# Fitting a nanobody to a septum formation-related domain

How does a binder cover aromatic and aliphatic side chains while satisfying the acids and backbone groups scattered among them? Burying nonpolar surface is generally favorable, but a polar group stripped of water needs a new partner. This is the problem posed by a site on the septum formation-related domain-containing protein from an Actinomycetes bacterium.

Target sequence: MRFRLTAASSVAIALAIGVSGCTTLGTLYEAYGPKPSATPIATPSFAPTGLIVLETGDCLDRAALEDDDRDTDPFVDCAEPHDLEVYVSYDLEGTREYPSVETIVADATAQCASYFTPFVGLDFGISILDFVFYYPTETSWAAGDRGVNCAVFDPYGSVEGTLKGAAY

Starting nanobody: QVQLQESGGGLVQPGGSLRLSCTASESLLSISFMGWYRQISGKERELVARIKIGGGATDYSDSVKGRFTITRDNTKNTVYLQMNSLKRGDTAVYYCNAFLWADGKFRDIWGQGTQVTVSS

This is the structural model for those sequences.
Amino acid sequence: MRFRLTAASSVAIALAIGVSGCTTLGTLYEAYGPKPSATPIATPSFAPTGLIVLETGDCLDRAALEDDDRDTDPFVDCAEPHDLEVYVSYDLEGTREYPSVETIVADATAQCASYFTPFVGLDFGISILDFVFYYPTETSWAAGDRGVNCAVFDPYGSVEGTLKGAAY
Amino acid sequence: QVQLQESGGGLVQPGGSLRLSCTASESLLSISFMGWYRQISGKERELVARIKIGGGATDYSDSVKGRFTITRDNTKNTVYLQMNSLKRGDTAVYYCNAFLWADGKFRDIWGQGTQVTVSS
Repeated sequence: MRFRLTAASSVAIALAIGVSGCTTLGTLYEAYGPKPSATPIATPSFAPTGLIVLETGDCLDRAALEDDDRDTDPFVDCAEPHDLEVYVSYDLEGTREYPSVETIVADATAQCASYFTPFVGLDFGISILDFVFYYPTETSWAAGDRGVNCAVFDPYGSVEGTLKGAAY
Repeated sequence: QVQLQESGGGLVQPGGSLRLSCTASESLLSISFMGWYRQISGKERELVARIKIGGGATDYSDSVKGRFTITRDNTKNTVYLQMNSLKRGDTAVYYCNAFLWADGKFRDIWGQGTQVTVSS
């Protein structure tokens, strides 16, 4: 079991920290030509105990991620059908003060787009694949969370195998 | 929540053209894809054309390739479906769709539908 050892052995999806608040700052962006279209949604990336930690290379099942009861492990082997693949993980720089959601969104959008092309092997503007990202909430930031995770998906549905080098 | 407003349907002769428009509201949500689906009477809804909002990549069903063109206006959150060389088989209710990621979930948002009728 690849990166699931740390999450699978110690946690039943302990996402206790809500996604509330951080996505409500009224960030309305017109459809930009090169702008990534993925909405940054704050999902808990850190909790005091039982935190699910996303890492580059993780493959995730959509149904398990969207299960509010947290009964199902969202991590799957990338050879199995999956809906998301984390292709880059990085930390935001900053002090103790939470940067605005707008600032985080702008940074994550640029970073996720820049890493997309070398990962997929096709320019972001040409590929039919898209990305989403997870980023810290104000609450998780106060607890030390700085992580941004960019995940690629196919809008037609689940894929089997990594999308690294998929070039479509 | 994002709302979609469609326009441009109507009656047209075979070989004619129509342009459909779909405008997303001023919602707080970013949109990953916008597109058009159609429901031919007695059949399931099927993809016609889709555009990725980030970067403008497009995808078409085989039945419309070369005849239909999807485009977008970046400043108005509006997508257009230019429908040329229309055939009787294109008669359907056409639905605008927005596919987006919000609150850790993927969502499909649908318009009310607009009738396109190709008849002599």

All structures and binding effects here are computed estimates that only experiments could confirm. Residues are numbered sequentially along each chain, not by an antibody scheme. Each variant is built on and compared with the template, the best design so far.

## The CDR loops against the target's strands

In CDR3, binder F106 rests against target R62, L84, V132 and F153, and its backbone hydrogen-bonds to R62 and E66. With F106->P, is binding tightened or loosened?

Result: Greatly loosened, by the look of the prediction. No reliable pose emerges. Proline lacks both the aromatic ring and a backbone NH, so packing and loop shape may suffer together.

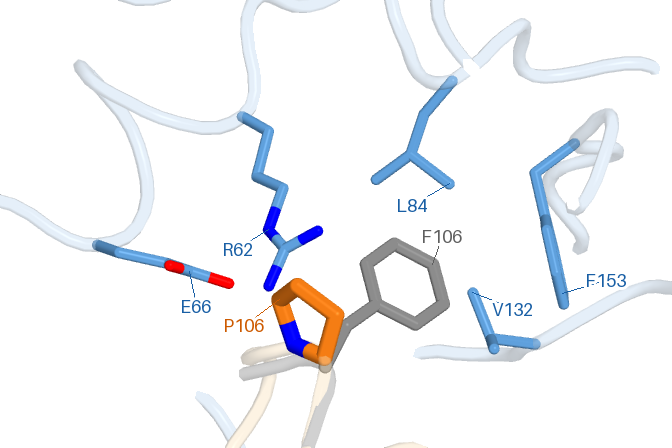
F106->P laid onto the template's pose near target R62, E66 and F153, with the old side chain gray, the new one orange and target residues blue. In every panel, a dashed line is a polar contact in that particular model; the description keeps to bonds found in a majority of the models.

Binder G54, in CDR2, only grazes target F124. For the G54->L variant, indicate the direction of any change in binding.

Result: Upward: predicted binding improves, and L54 joins the template. In a shifted pose, leucine meets target Y32, F124 and F131, probably burying aromatic surface that glycine cannot cover.

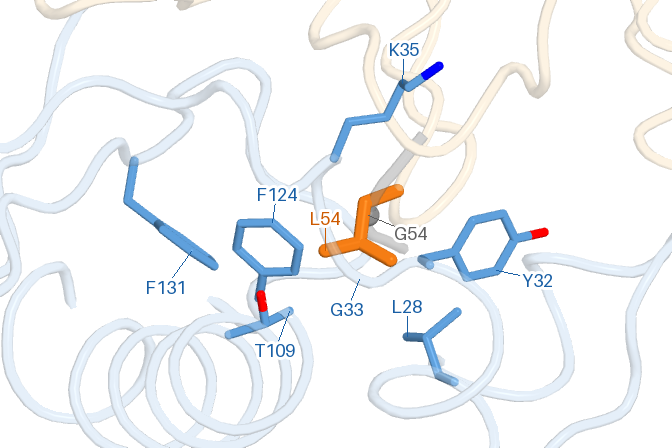
G54->L with target Y32, F124 and F131.

Binder F33, in CDR1, lies against target I128, D130, F153 and P155. Verdict on F33->L?

Result: Strongly detrimental, as modelled, with no dependable placement of the binder. Leucine is also hydrophobic, which suggests that the ring's size or flatness matters.

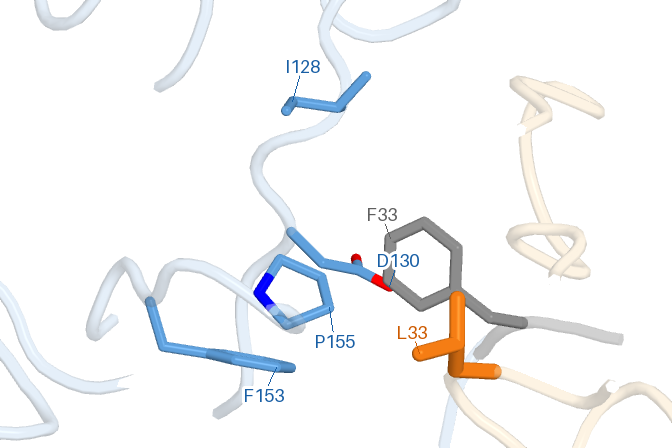
F33->L with target I128, D130, F153 and P155.

Binder K105 touches target E66 and forms a salt bridge with D68, while its neighbor F106 covers the patch around target V132. How would K105->N/F106->S change the interaction?

Result: It would be expected to weaken it severely. The complex becomes uncertain. Losing the charge pair, the ring or both could be responsible.

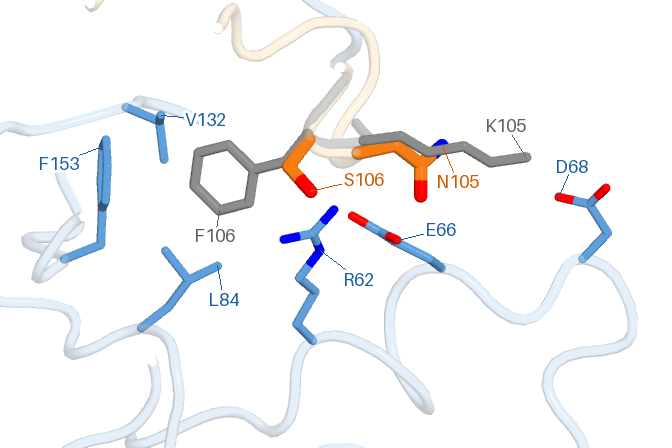
K105->N/F106->S laid onto the template's pose near target E66, D68, V132 and F153.

Binder L29 in CDR1 contacts target A31, and binder A57 in CDR2 skims target G125 through I128. Should we expect L29->H/A57->L to boost binding?

Result: No, expect a steep decline. The pose shifts, leaving H29 just brushing target V105. L57 does pack against target I126 and I128, and binder S32 gains a hydrogen bond to target D130, so the contacts do not readily explain the drop.

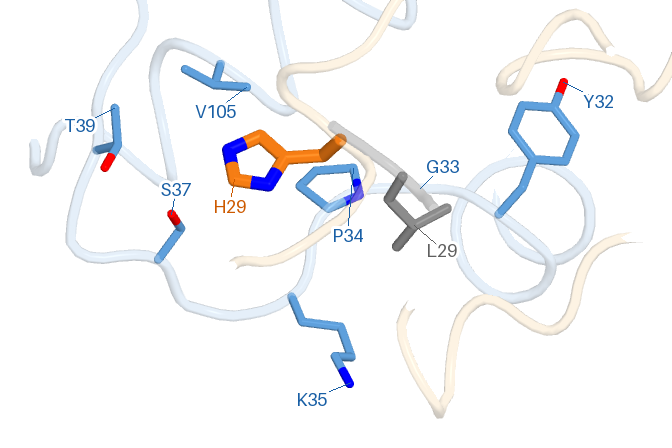
L29->H with target Y32, P34 and V105.

Binder S30 in CDR1 has no lasting partner, whereas W101 in CDR3 lies on target L84, V132 and Y134. Is S30->D/W101->S an improvement over the template?

Result: No, it is predicted to be a long step backward, without a trustworthy pose. Removing the indole may cost packing, and aspartate may be unwelcome near an acidic surface, but this variant cannot separate the two.

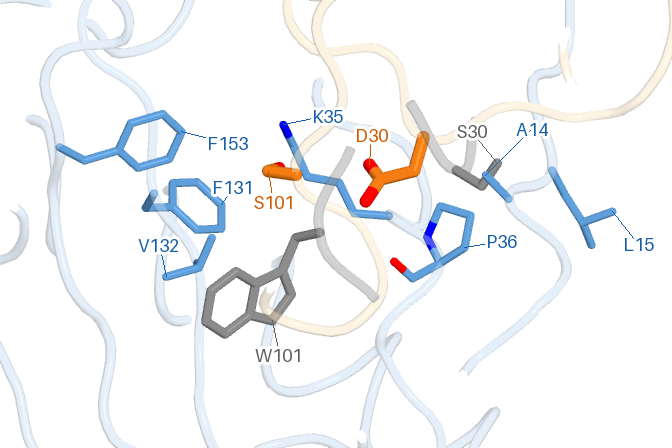
S30->D/W101->S with target F131, V132 and F153.

## CDR2, CDR3 and the target's backbone

Binder G56 in CDR2 lightly touches target G125, as binder G104 in CDR3 does target E66. With G56->T/G104->M, is binding tightened or loosened?

Result: Tightened, by the look of the model, and both swaps enter the template. T56 hydrogen-bonds to the backbone of target G125, and M104 settles against target Y134 and Y135. As the pose shifts, binder R50 reaches target P155, W101 trades target L84 for packing and a backbone bond at F133, and F106 loses its bond to target R62. Either backbone pairing or methionine's fit against the tyrosines could supply the gain.

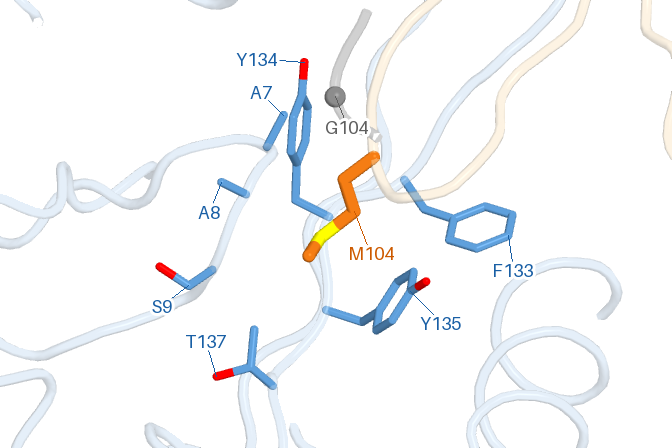
G104->M with target F133, Y134, Y135 and T137.

Binder F106 still covers target R62, L84, V132 and F153, with a backbone bond to E66. For F106->Y, in which direction does binding move, if any?

Result: Sharply downward, in the prediction. In a shifted pose, tyrosine keeps target R62, V132 and F153 but loses L84 and the E66 bond, while binder F33 leaves F153. The largely nonpolar patch seems to accommodate the added hydroxyl poorly.

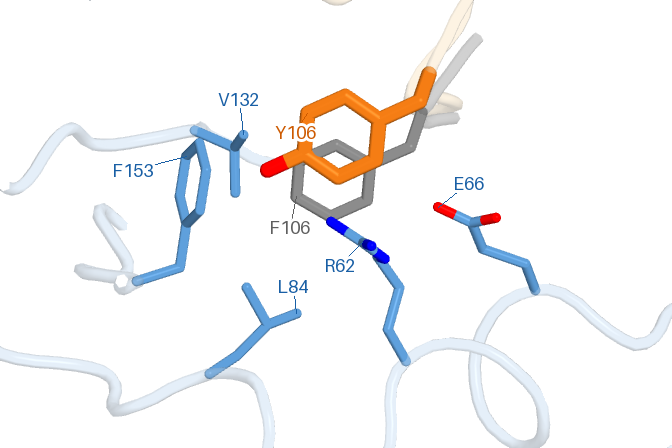
F106->Y with target R62, E66, L84, V132 and F153.

In CDR2, binder K52 hydrogen-bonds to the backbone of target F124, S127 and L129 and leans on F124 and D130. Binder D59 touches and hydrogen-bonds to target Y156. Verdict on K52->M/D59->F?

Result: Highly detrimental, as computed, and no convincing pose remains. Neither new side chain can reproduce the old hydrogen bonds, a plausible cause.

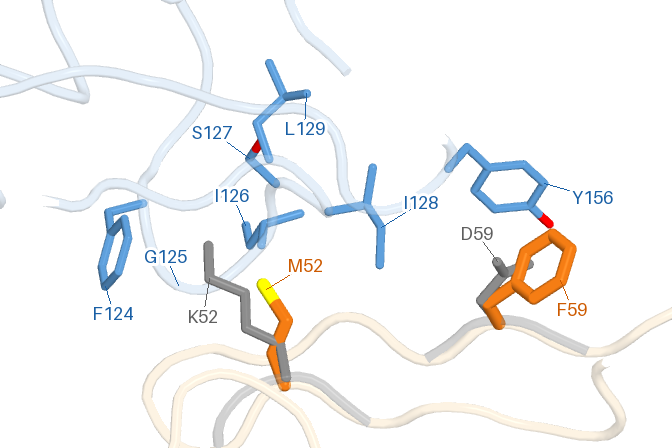
K52->M/D59->F laid onto the template's pose near target F124, S127, L129 and Y156.

Binder R50, also in CDR2, rests on target P155 and bonds to its backbone, beside the contact between binder D59 and target Y156. How would R50->S/D59->N change the interaction?

Result: It would weaken it, according to the model. Both new residues touch target Y156, and S50 takes over the hydrogen bond to it. The shifted pose adds some contacts elsewhere, but binder F33, L54 and W101 lose target F153, F124 and F133, respectively. That lost aromatic packing may outweigh the gains.

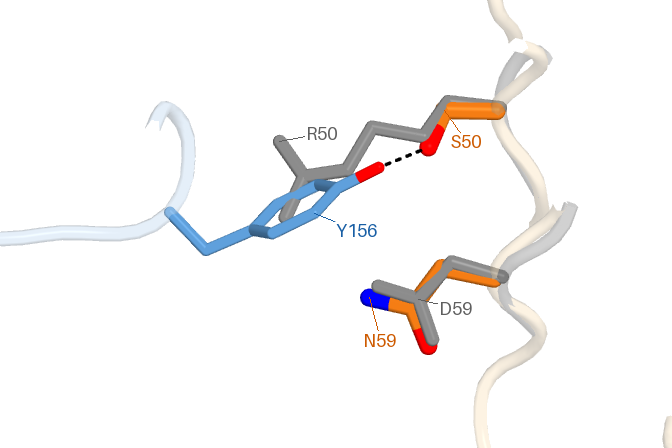
R50->S/D59->N near target Y156, with the template laid onto the new pose.

Binder F106 spans target R62, L84, V132 and F153. Should we expect F106->Q to boost binding?

Result: No, expect a large decline. The binder finds no reliable pose, presumably because a polar amide is a poor substitute for a ring on this patch.

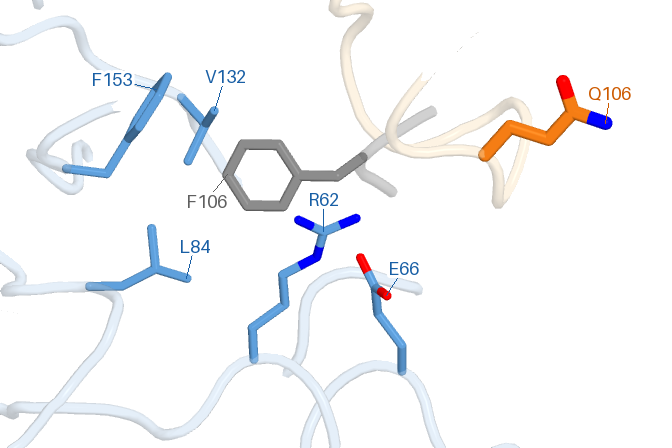
F106->Q laid onto the template's pose near target L84, V132 and F153.

Binder K52 reaches the backbone of target F124, S127 and L129. Does K52->S improve on the template?

Result: No, it is a major predicted setback, with no secure placement. Serine can donate a hydrogen bond, but it probably lacks the reach and charge to engage several carbonyls as lysine's ammonium group can.

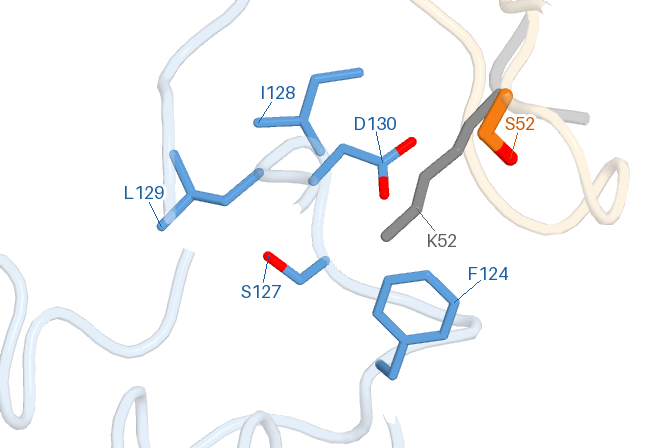
K52->S laid onto the template's pose near target F124, S127 and L129.

Binder M104 lies on target Y134 and Y135, and binder F106 on the patch around target V132. With M104->V/F106->Q, is binding tightened or loosened?

Result: Much loosened, judging by the prediction. The binder adopts a different pose, with V104 against target R62 and E66 and Q106 lacking a stable partner. F106->Q is very damaging alone, so it may suffice to explain this.

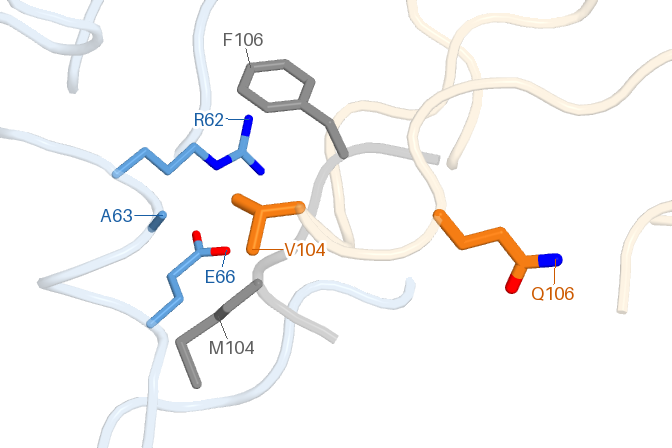
M104->V/F106->Q near target R62, A63 and E66, with the template laid onto the new pose.

Binder W101 stretches along target V132, F133 and Y134 and bonds to the F133 backbone. For W101->Y, indicate the direction of any change in binding.

Result: Downward: modelled binding deteriorates. Tyrosine retains only target V132. In the shifted pose, binder M104 loses both target tyrosines, although framework L47 gains target Y156. The indole's breadth and NH likely help seat CDR3 along the strand.

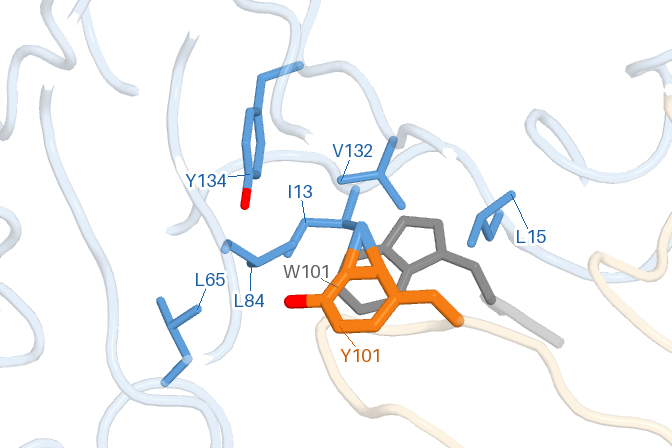
W101->Y near target L84, V132 and Y134, with the template laid onto the new pose.

## Around target D130 and F153

Binder S30, in CDR1, makes no persistent contact with the target. Verdict on S30->R?

Result: Beneficial, as predicted, and R30 enters the template. Arginine forms a salt bridge with target D130 and lies against F131 and F133. With a shift in pose, binder L28 reaches target E102, and binder S32 bonds to D130 as F33 leaves it. A long cationic side chain appears well suited to an acid with aromatic neighbors.

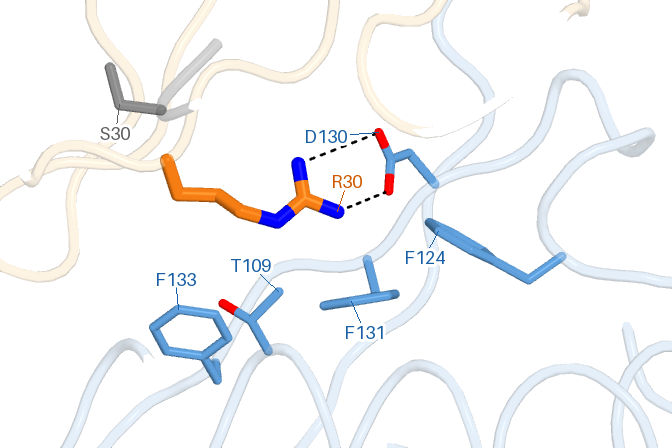
S30->R with target D130, F131 and F133.

Binder R30 now engages target D130, F131 and F133. How would R30->G change the interaction?

Result: It would be expected to weaken it. Glycine holds none of these contacts, and in the shifted pose binder L28 loses target E102 while F33 regains target D130. This reversal supports a direct contribution from the arginine side chain.

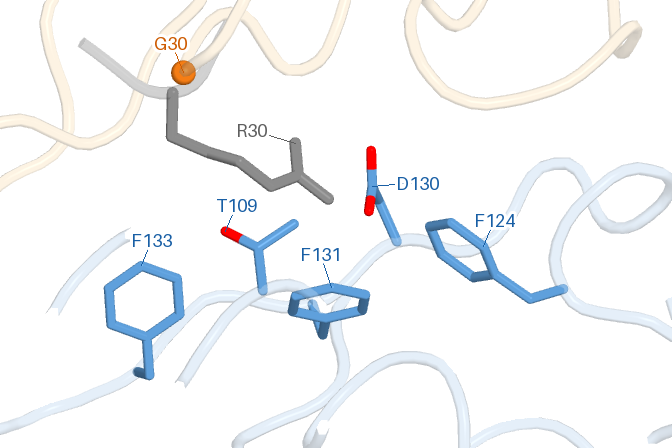
R30->G with target D130, F131 and F133.

Binder K52 bonds to the backbone of target F124, S127 and L129, while binder M104 covers target Y134 and Y135. Should we expect a boost from K52->Q/M104->V?

Result: No, expect a sharp decline. Q52 bonds to target D130 but keeps only the L129 backbone bond. V104 retains only target Y134, and binder F33 loses target I128. Poorer bonding to the target loop would fit the other K52 swaps, though valine may contribute.

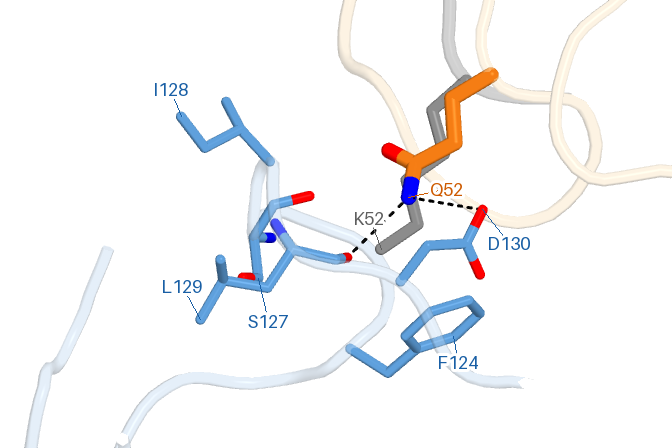
K52->Q with target F124, S127, L129 and D130.

Binder F33 contacts target I128, F153 and P155, and binder F106 contacts target R62, E66, L84, V132 and F153. Is F33->Y/F106->K an improvement over the template?

Result: No, it is a predicted step backward. In a different pose, Y33 touches target P155 and bonds to the I128 backbone, while K106 keeps only target R62. Lost nonpolar packing is a likely cost, but the contacts do not explain why the fall is milder than in other F106 variants.

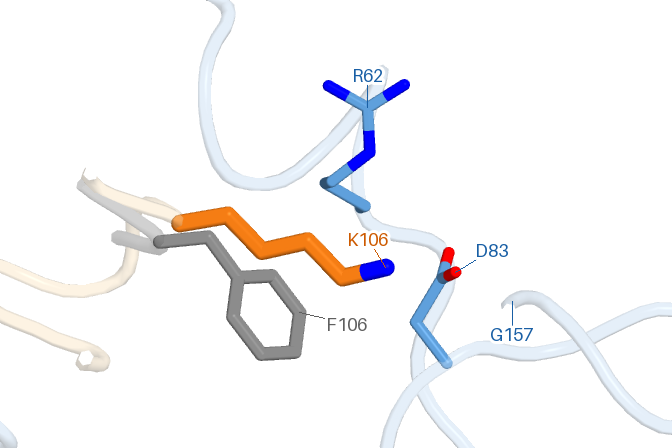
F106->K near target R62, D83 and G157, with the template laid onto the new pose.

## The whole interface

The best design carries S30->R/G54->L/G56->T/G104->M and is predicted to bind far better than the start, with a confidently modelled interface.

Its sequence: QVQLQESGGGLVQPGGSLRLSCTASESLLRISFMGWYRQISGKERELVARIKILGTATDYSDSVKGRFTITRDNTKNTVYLQMNSLKRGDTAVYYCNAFLWADMKFRDIWGQGTQVTVSS

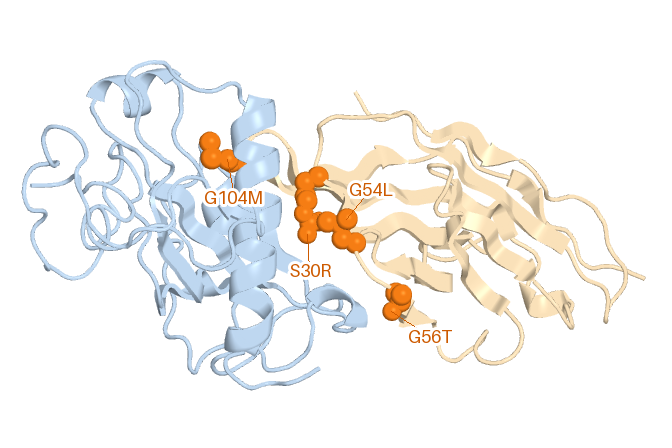
The final complex, with the target pale blue, the binder pale orange and side chains that differ from the start as orange spheres.

The predictions favor an aromatic core on the binder: F33 against target I128, F153 and P155, W101 along target V132 to Y134, and F106 over target L84, V132 and F153. They also favor two long cations, K52 for the backbone of target F124, S127 and L129, and R30 for target D130 and the nearby rings.

Around that core, gains come where small binder residues make little contact. Leucine at 54 covers target F124, while T56 and M104, tested only together as additions, reach target G125 and the Y134 and Y135 rings. Binder R50 and D59 are best kept, on evidence from paired swaps. The predictions disfavor shrinking the core rings, placing polar groups at 106, even a single hydroxyl, and replacing K52 or R30 with neutral residues.